# Side-chain changes at a nanobody interface with ENPP4

The target was human ENPP4 (UniProt Q9Y6X5), with the sequence: LPPKLLLVSFDGFRADYLKNYEFPHLQNFIKEGVLVEHVKNVFITKTFPNHYSIVTGLYEESHGIVANSMYDAVTKKHFSDSNDKDPFWWNEAVPIWVTNQLQENRSSAAAMWPGTDVPIHDTISSYFMNYNSSVSFEERLNNITMWLNNSNPPVTFATLYWEEPDASGHKYGPEDKENMSRVLKKIDDLIGDLVQRLKMLGLWENLNVIITSDHGMTQCSQDRLINLDSCIDHSYYTLIDLSPVAAILPKINRTEVYNKLKNCSPHMNVYLKEDIPNRFYYQHNDRIQPIILVADEGWTIVLNESSQKLGDHGYDNSLPSMHPFLAAHGPAFHKGYKHSTINIVDIYPMMCHILGLKPHPNNGTFGHTKCLLVDQWCI

The starting binder was a nanobody of 118 residues: EVQLVESGGGVVQPGRSLRLSCAASGFTVSSNWMSWVRQAPGKGLEWIGDIYYGGSRFYNPSLKSLVTISRDDSTNTLYLQMNSLRAEDTAIYYCAKAKDYEIAFDIWGKGTLVTVSS

Here is the predicted structure of the unmutated complex.
């Protein structure tokens, strides 16, 4: 009886891939549901921060996952994609799967979504997979659909995460039409598998499904490198994160480190923490370092080494190349409706509405997504 | 001309393995929902398993440990690997193409007979 929602992320799915490549299965999904052509994500436009923003409705400074690599000066703890399981990092917010499963007669399931294999506020998703990038989409799909179909108490909120097209976007760059066409066709076929499996299990008609992503991808080049070693000696700072947003912890006077960096490259902005533009909502957390460096689109900050990446993300969230899309289908959503833009933080209050959950305080605006929903006045 | 042609059947001893092939023409097996189905003598059709658009596979629970479906995009061929064959696996084996976005099969092969006997 309670409404059900499956949230799916294909990592690094740039919004304009939809118009530049063929997606027969995704287009059929959109035709029967809704599309948001651009989702304005949060700065920095990296995987962990944006996935947590989707499920909390919070800017990074508020939910505490401020980058893929972090350092907390009070506790001396380090966070990375290979060292992400300490609940300390995740406990500054309450993700929707925790709120959901604390409701009477509800459970949550997760297939690889960031943070779902961590006990957050002493609560871990009722059904989950420990993260392992080697697990096939087939296995993730089998587990998530089995849990949606056969669990008591019923799974009412489920997540599914897939690493592509992000991995291939880094490897080939978004401008490699031949390789990206092959990669994106495979992803469209996997969306077909998802939809067909839901139909075969009798779930399709009564399940709300959101397909979205965390960020886009931009082309990089060996001709667009910023060599940090040419501007400042390693002994003056600790490097917490490198590119395209470098996080600098000074070992000497902060102003002195800033002065060494400020003229390093015309393709990089250097900010003292208090001078970070307000529009980034990226200042009020101790995990944000005293100096950050923000490379221009397509530029790579390096330590006197060539970059192997041909595509990257993490840049200014105003850049269209950093924006993903959102598509949705199900009883809560209109059929055949297109919407131009929402903020990524708006997804959380919309999901809470669909599930009948009281949202925690957040940065989303429910009004931005009202027009997607059949039970709301669109004005 | 859309066509499916099964092959690889024959007489096989219990406990042995057998791989059936299904050659497709007029469409590609990749990016299509394909199925294997069998019919034992005097019995109705029994679904064996599917391979979906992106290669996800789902099997009849009673057969799951005994069979594997695969496809080879370069030869446009669907395969059924059957292991630990038993006398009750004697049947005509069909491949089928599912109708897009529906729970129905619209193209069938003529089948290949597998007889499991000592």

Residues are numbered sequentially along each chain, without an antibody numbering scheme. All structures and binding effects described here were predicted by computation, and none was measured.

The site was a helical surface formed by target residues around H25, from F137 to N142, and from K185 to M200. The starting nanobody met it mainly through CDR2, the second of its three binding loops. Binder Y52 lay against target D193, Q196 and R197, and binder Y53 against target H25, D189, G192 and Q196. The backbone of binder residues 53 to 56 and the S56 hydroxyl formed hydrogen bonds to target D193, while binder R57 made a salt bridge with target E138. In CDR1, W33 rested on target Q196 and M200, and S31 hydrogen-bonded to target K185 and D189.

Each mutant was made from the best design so far, called the incumbent, and compared with it.

## F58L+E102L

The mutant F58L+E102L was predicted to bind far more weakly than the starting design, which remained the incumbent. Binder F58, in CDR2, had packed against target L141, N142 and R197, whereas E102, in CDR3, had no stable contact. The mutant could not be placed on the target with confidence. Leucine is hydrophobic but lacks the broad, flat face of phenylalanine, so poorer packing at position 58 was a plausible cause, although the two changes were not separated.

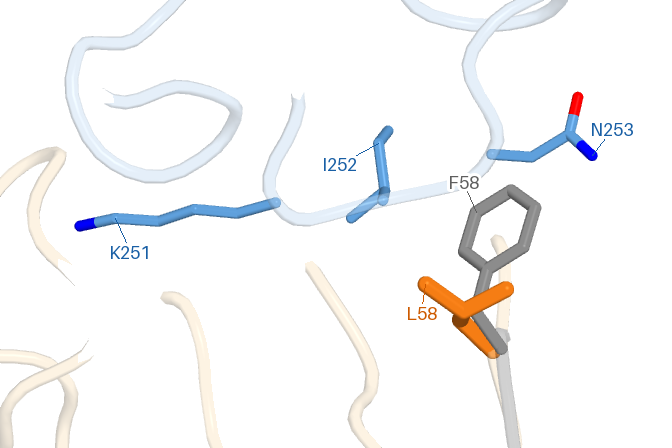
F58L, with the old binder overlaid on the new pose, the old side chain in gray, the new one in orange, and target K251, I252 and N253 in blue. Throughout, dashed lines are the polar contacts of just the one model drawn; the text counts only contacts that most of the models share.

## A98G+D100G

With A98G+D100G, both in CDR3, the nanobody was predicted to bind far more tightly, and this mutant became the incumbent. Neither original residue had a steady contact. Afterwards G98 still had none, and G100 only grazed target Q196. The gains appeared at neighbouring binder Y101, which formed a backbone hydrogen bond to target Q196 and packed against target K199, while binder S31 lost its hydrogen bonds to target K185 and D189. Glycine permits backbone conformations that other residues disfavor, so one or both changes may have let the loop settle against the helix.

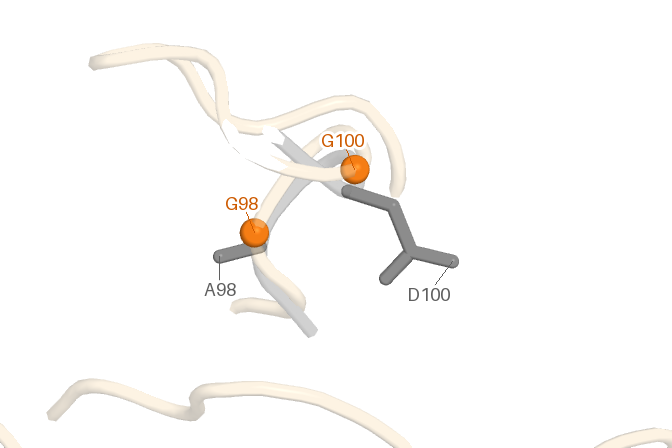
A98G and D100G, with no target residue near enough to be drawn.

## S31D+I103K

Predicted binding was much weaker for S31D+I103K, and the pair was dropped. In the incumbent, binder S31 had no persistent partner, while I103, in CDR3, lay against target M200. No reliable pose emerged for the mutant. Exchanging a branched hydrophobic side chain for lysine may have disturbed the packing on methionine, but any such effect could not be distinguished from that of the new charge in CDR1.

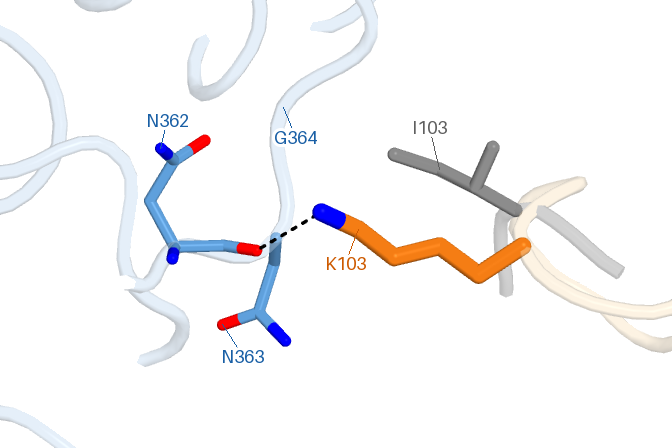
I103K, with the old binder overlaid on the new pose and target N362, N363 and G364 drawn.

## S31Y+G100D+I107H

The combination S31Y+G100D+I107H was predicted to bind far more weakly, leaving the incumbent in place. Binder S31 and I107, the latter in CDR3, had made no steady contact, and G100 had only brushed target Q196. The position of the mutant on the target was uncertain, and the earlier contacts did not explain so large a loss. Added bulk in CDR1 or an altered CDR3 conformation might have contributed.

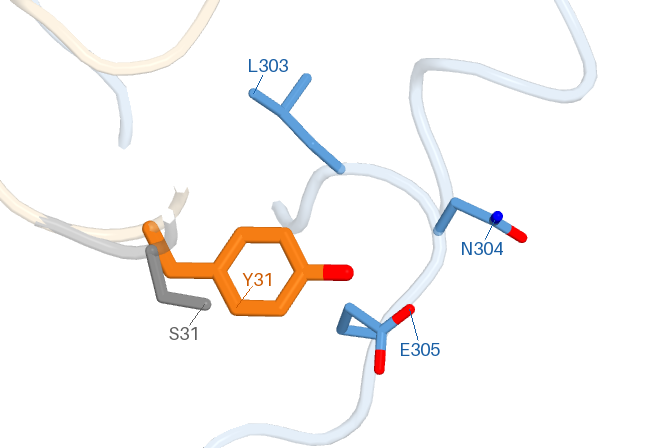
S31Y, with the old binder overlaid on the new pose and target L303, N304 and E305 drawn.

## Y53W

The single CDR2 change Y53W was predicted to bind slightly more tightly and was carried forward. Like tyrosine, tryptophan covered target H25, D189, G192 and Q196 and kept the backbone hydrogen bond to target D193, but it gave up a side-chain hydrogen bond to Q196. Elsewhere, binder E102 gained a backbone hydrogen bond to target Q196, and binder Y101 ceased to pack against target K199. This patch appeared to accept either aromatic ring, perhaps because target G192, having no side chain, leaves room for a flat group against the helix.

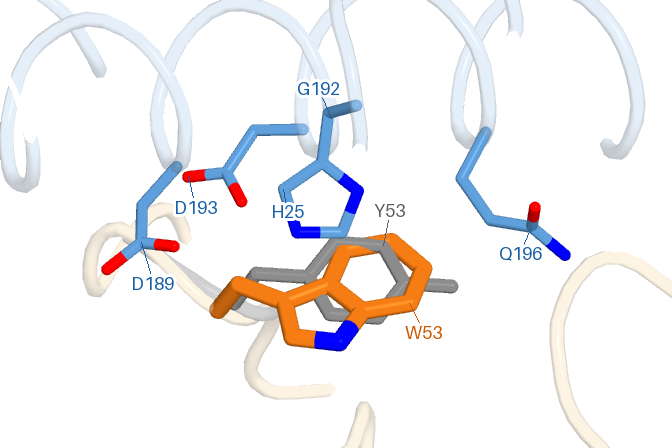
Y53W beside target H25, D189, G192, D193 and Q196.

## W53Y+G100D+Y101L

Weaker binding was predicted for W53Y+G100D+Y101L, so the incumbent stood. The restored binder Y53 traded packing on target Q196 for a hydrogen bond to it, and binder D100 lightly touched target H25 where glycine had grazed Q196. Binder Y101 had packed against target H25 and N28, hydrogen-bonding to H25 and, through its backbone, to Q196. Leucine kept only the N28 packing and made a backbone hydrogen bond to target K199, which binder I103 now also contacted. Losing the ring and hydroxyl that engaged target H25 may have been costly, though the two reversions could have shared responsibility.

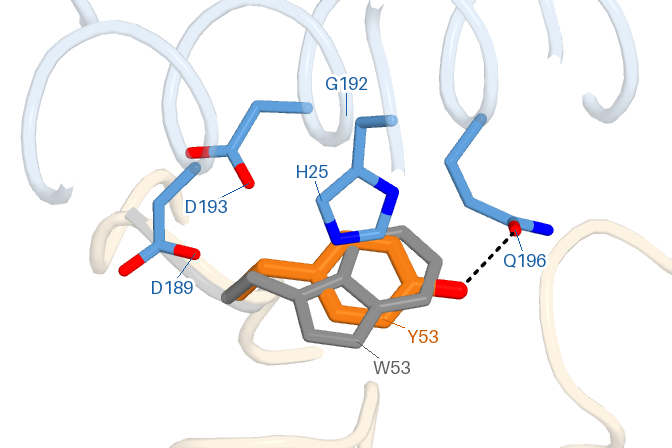
W53Y with target H25, D189, G192, D193 and Q196.

## W53Y+K99S+G100D

The mutant W53Y+K99S+G100D was predicted to bind more weakly and was not retained. Binder position 53 lost its packing on target Q196. In CDR3, K99 had lacked a stable contact, and S99 and D100 reached target Q196 only marginally. New hydrogen bonds joined binder W33 to target Q196 and the binder Y101 backbone to target K199, against which binder I103 also packed. Given these gains, the contacts did not readily account for the decline.

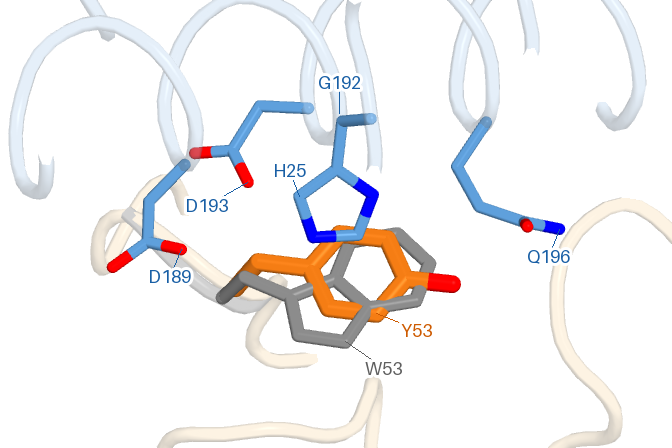
W53Y and the surrounding target residues H25, D189, G192, D193 and Q196.

## Y52N+W53L

For Y52N+W53L the prediction was far weaker binding, and the incumbent was unchanged. Binder Y52 had lain on target D193, Q196 and R197, and binder W53 on target H25, D189, G192 and Q196. The mutant had no dependable pose. Two smaller side chains probably could not cover the same stretch of helix, and may have given less support to the CDR2 backbone around target D193. The share of each change remained unknown.

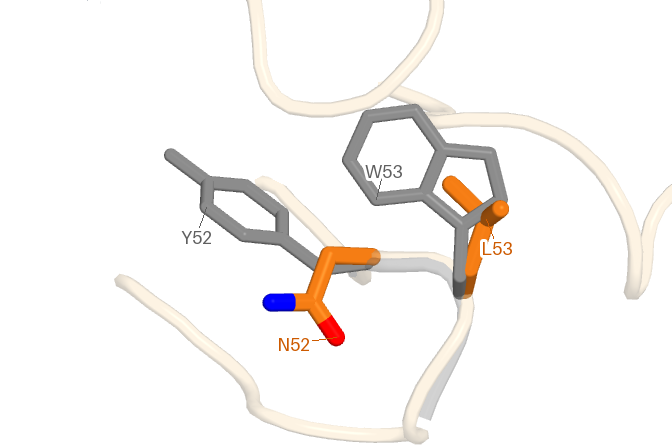
Y52N and W53L, with the old binder overlaid on the new pose and no target residue near enough to be drawn.

## S31D+W53Y+G100D+I103R+A104S

Carrying S31D+W53Y+G100D+I103R+A104S, the nanobody was predicted to bind slightly more tightly and became the incumbent. Binder D31 formed a salt bridge with target K185, where serine had lacked a partner. Binder R103 packed against target M200 as isoleucine had, presumably through its long aliphatic stem. Binder Y53 no longer packed on target Q196, D100 merely brushed that residue, and position 104 still had no steady contact.

Elsewhere, binder W33 gained a hydrogen bond to target Q196, and binder Y101 gained packing and a backbone hydrogen bond with target K199. Binder G55 lost its hydrogen bond to target D193, and binder R57 its packing on target E138. The new salt bridge may have helped, but no change could be credited alone. The result did show that neither D31 nor a positive charge at 103 was always harmful, despite the prediction for S31D+I103K, and that D100 could be accommodated.

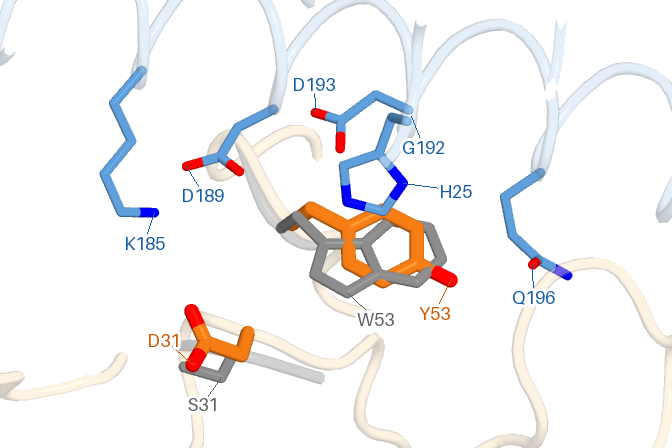
W53Y and S31D with target H25, K185, D189, G192, D193 and Q196.

## G55Y+R57Y

The CDR2 pair G55Y+R57Y was predicted to bind far more weakly and was discarded. Binder G55 had sat just within reach of target E138 and D193, and binder R57 had held E138 through a salt bridge and a backbone hydrogen bond. No trustworthy placement was found for the mutant. Tyrosine at 57 removed the charge that complemented the glutamate, and a ring at 55 may have crowded or distorted the turn. Either could have caused the loss.

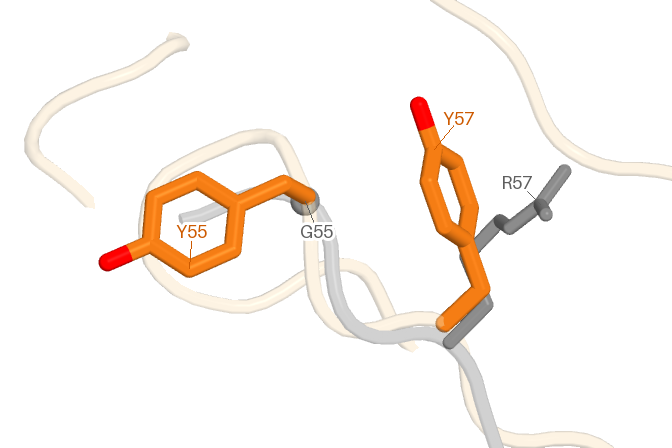
G55Y and R57Y, with the old binder overlaid on the new pose and no target residue close enough to appear.

## E102T+S104A

Predicted binding was essentially unchanged by E102T+S104A, and the incumbent was kept. Binder T102 preserved the backbone hydrogen bond to target Q196, an interaction that does not require a glutamate side chain, and position 104 had no stable contact as either residue. Binder Y53 gained packing on target Q196 and binder R103 a hydrogen bond to the backbone of target M200, without evident benefit.

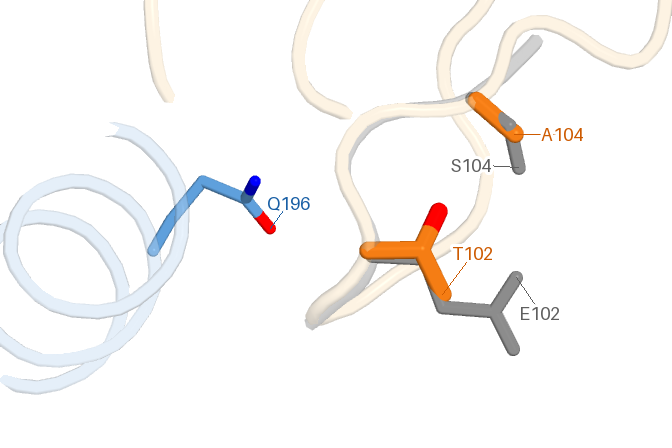
E102T and S104A with target Q196.

## Y53W+E102T+S104A

The mutant Y53W+E102T+S104A was predicted to bind slightly more weakly and did not replace the incumbent. Binder W53 added packing on target Q196, T102 kept its backbone bond to that residue, and A104 had no steady partner. Binder R57 regained packing on target E138, and binder R103 hydrogen-bonded to the backbone of target M200. The salt bridge between binder D31 and target K185 disappeared, which may have offset these additions.

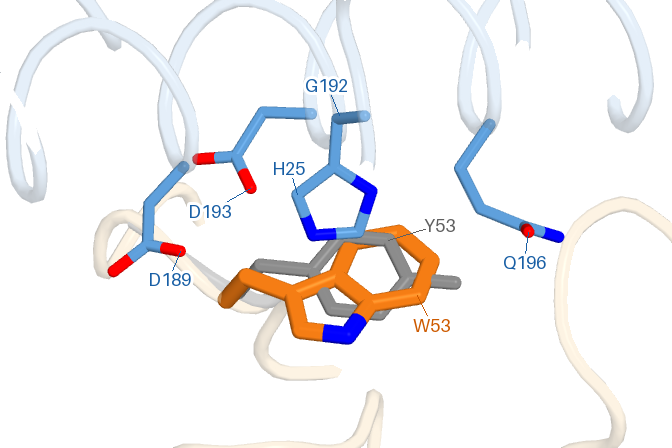
Y53W with target H25, D189, G192, D193 and Q196.

## S56T+S104A

With S56T+S104A the nanobody was predicted to bind more weakly, and neither change was adopted. Binder T56 reproduced serine's packing on target E138 and D193 and its hydrogen bonds to D193, while A104 remained without a stable contact. The salt bridge from binder D31 to target K185 was lost. Because S104A had been tolerated alongside E102T, the extra methyl group of threonine was the likelier cause, perhaps through a poorer fit around target D193, although the local contacts revealed no defect.

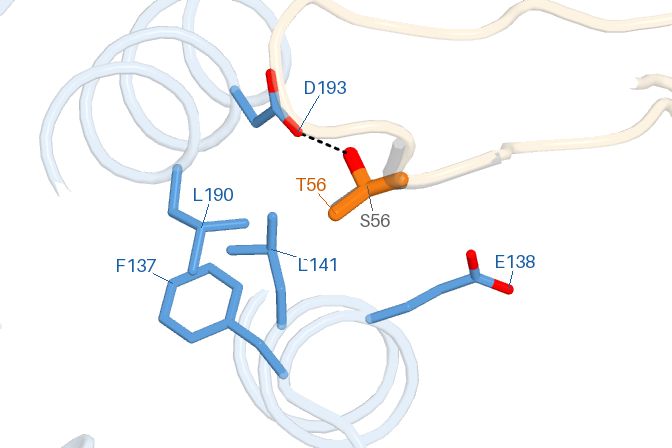
S56T among target F137, E138, L141, L190 and D193.

## Y53W+S104A

The pair Y53W+S104A was predicted to bind about as tightly as the incumbent, which was retained. Binder W53 again added packing on target Q196, binder R57 packed on target E138, and A104 made no steady contact. Binder D31 lost its salt bridge with target K185, suggesting that this bridge was dispensable or that the extra packing compensated for it.

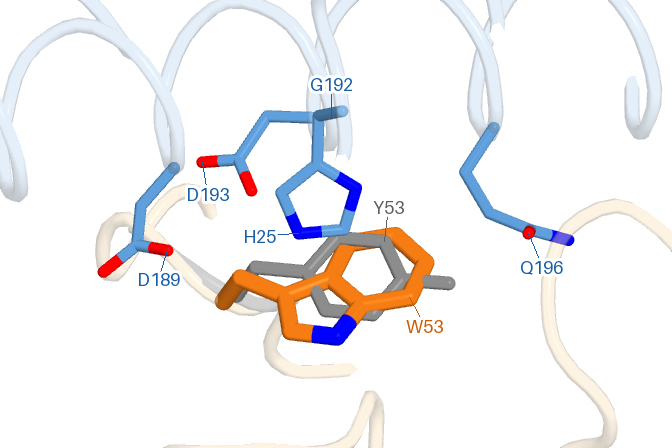
Y53W against target H25, D189, G192, D193 and Q196.

## The design with S31D+A98G+I103R+A104S

The best design overall came from the mutant S31D+W53Y+G100D+I103R+A104S. Since positions 53 and 100 had reverted, it differed from the start by S31D+A98G+I103R+A104S. It was predicted to bind far more tightly than the starting nanobody, and its interface was modelled with confidence.

Its sequence was: EVQLVESGGGVVQPGRSLRLSCAASGFTVSDNWMSWVRQAPGKGLEWIGDIYYGGSRFYNPSLKSLVTISRDDSTNTLYLQMNSLRAEDTAIYYCAKGKDYERSFDIWGKGTLVTVSS

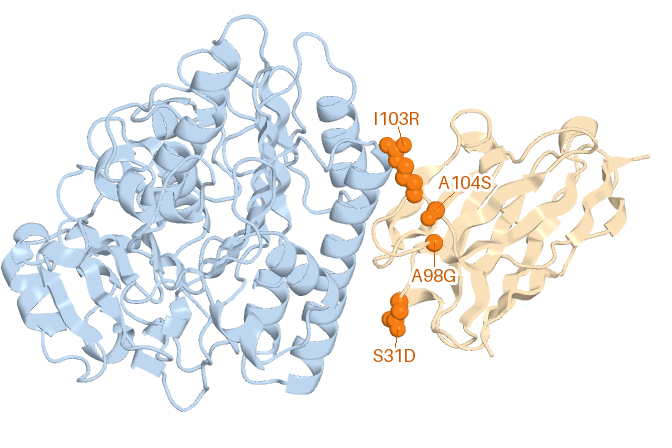
The whole final complex, with the target in pale blue, the binder in pale orange and the side chains that differ from the start as orange spheres.

## What the target wants from a binder

The predictions favored an interface carried by CDR2, with binder Y52 and either tyrosine or tryptophan at 53 covering the helix around target D193, and binder F58 lying on target L141, N142 and R197. Small residues at binder positions 54 to 56 suited the close approach to target D193, and arginine at 57 complemented target E138. In CDR1, W33 covered target Q196 and M200 but was never varied, while D31 offered an apparently optional salt bridge to target K185.

In CDR3, the favored designs shared glycine at 98, which arrived in the only large predicted gain but was never tested alone. They also had tyrosine at 101, which finally spanned target H25, N28, V195 and K199, and isoleucine or arginine at 103 against target M200. Binder positions 102 and 104 tolerated the alternatives tried.

The predictions disfavored mutants that replaced the interface aromatics with smaller side chains, enlarged binder G55 or S56, or removed the charge of binder R57. Each of these changes came with others, so their individual costs remained inferences.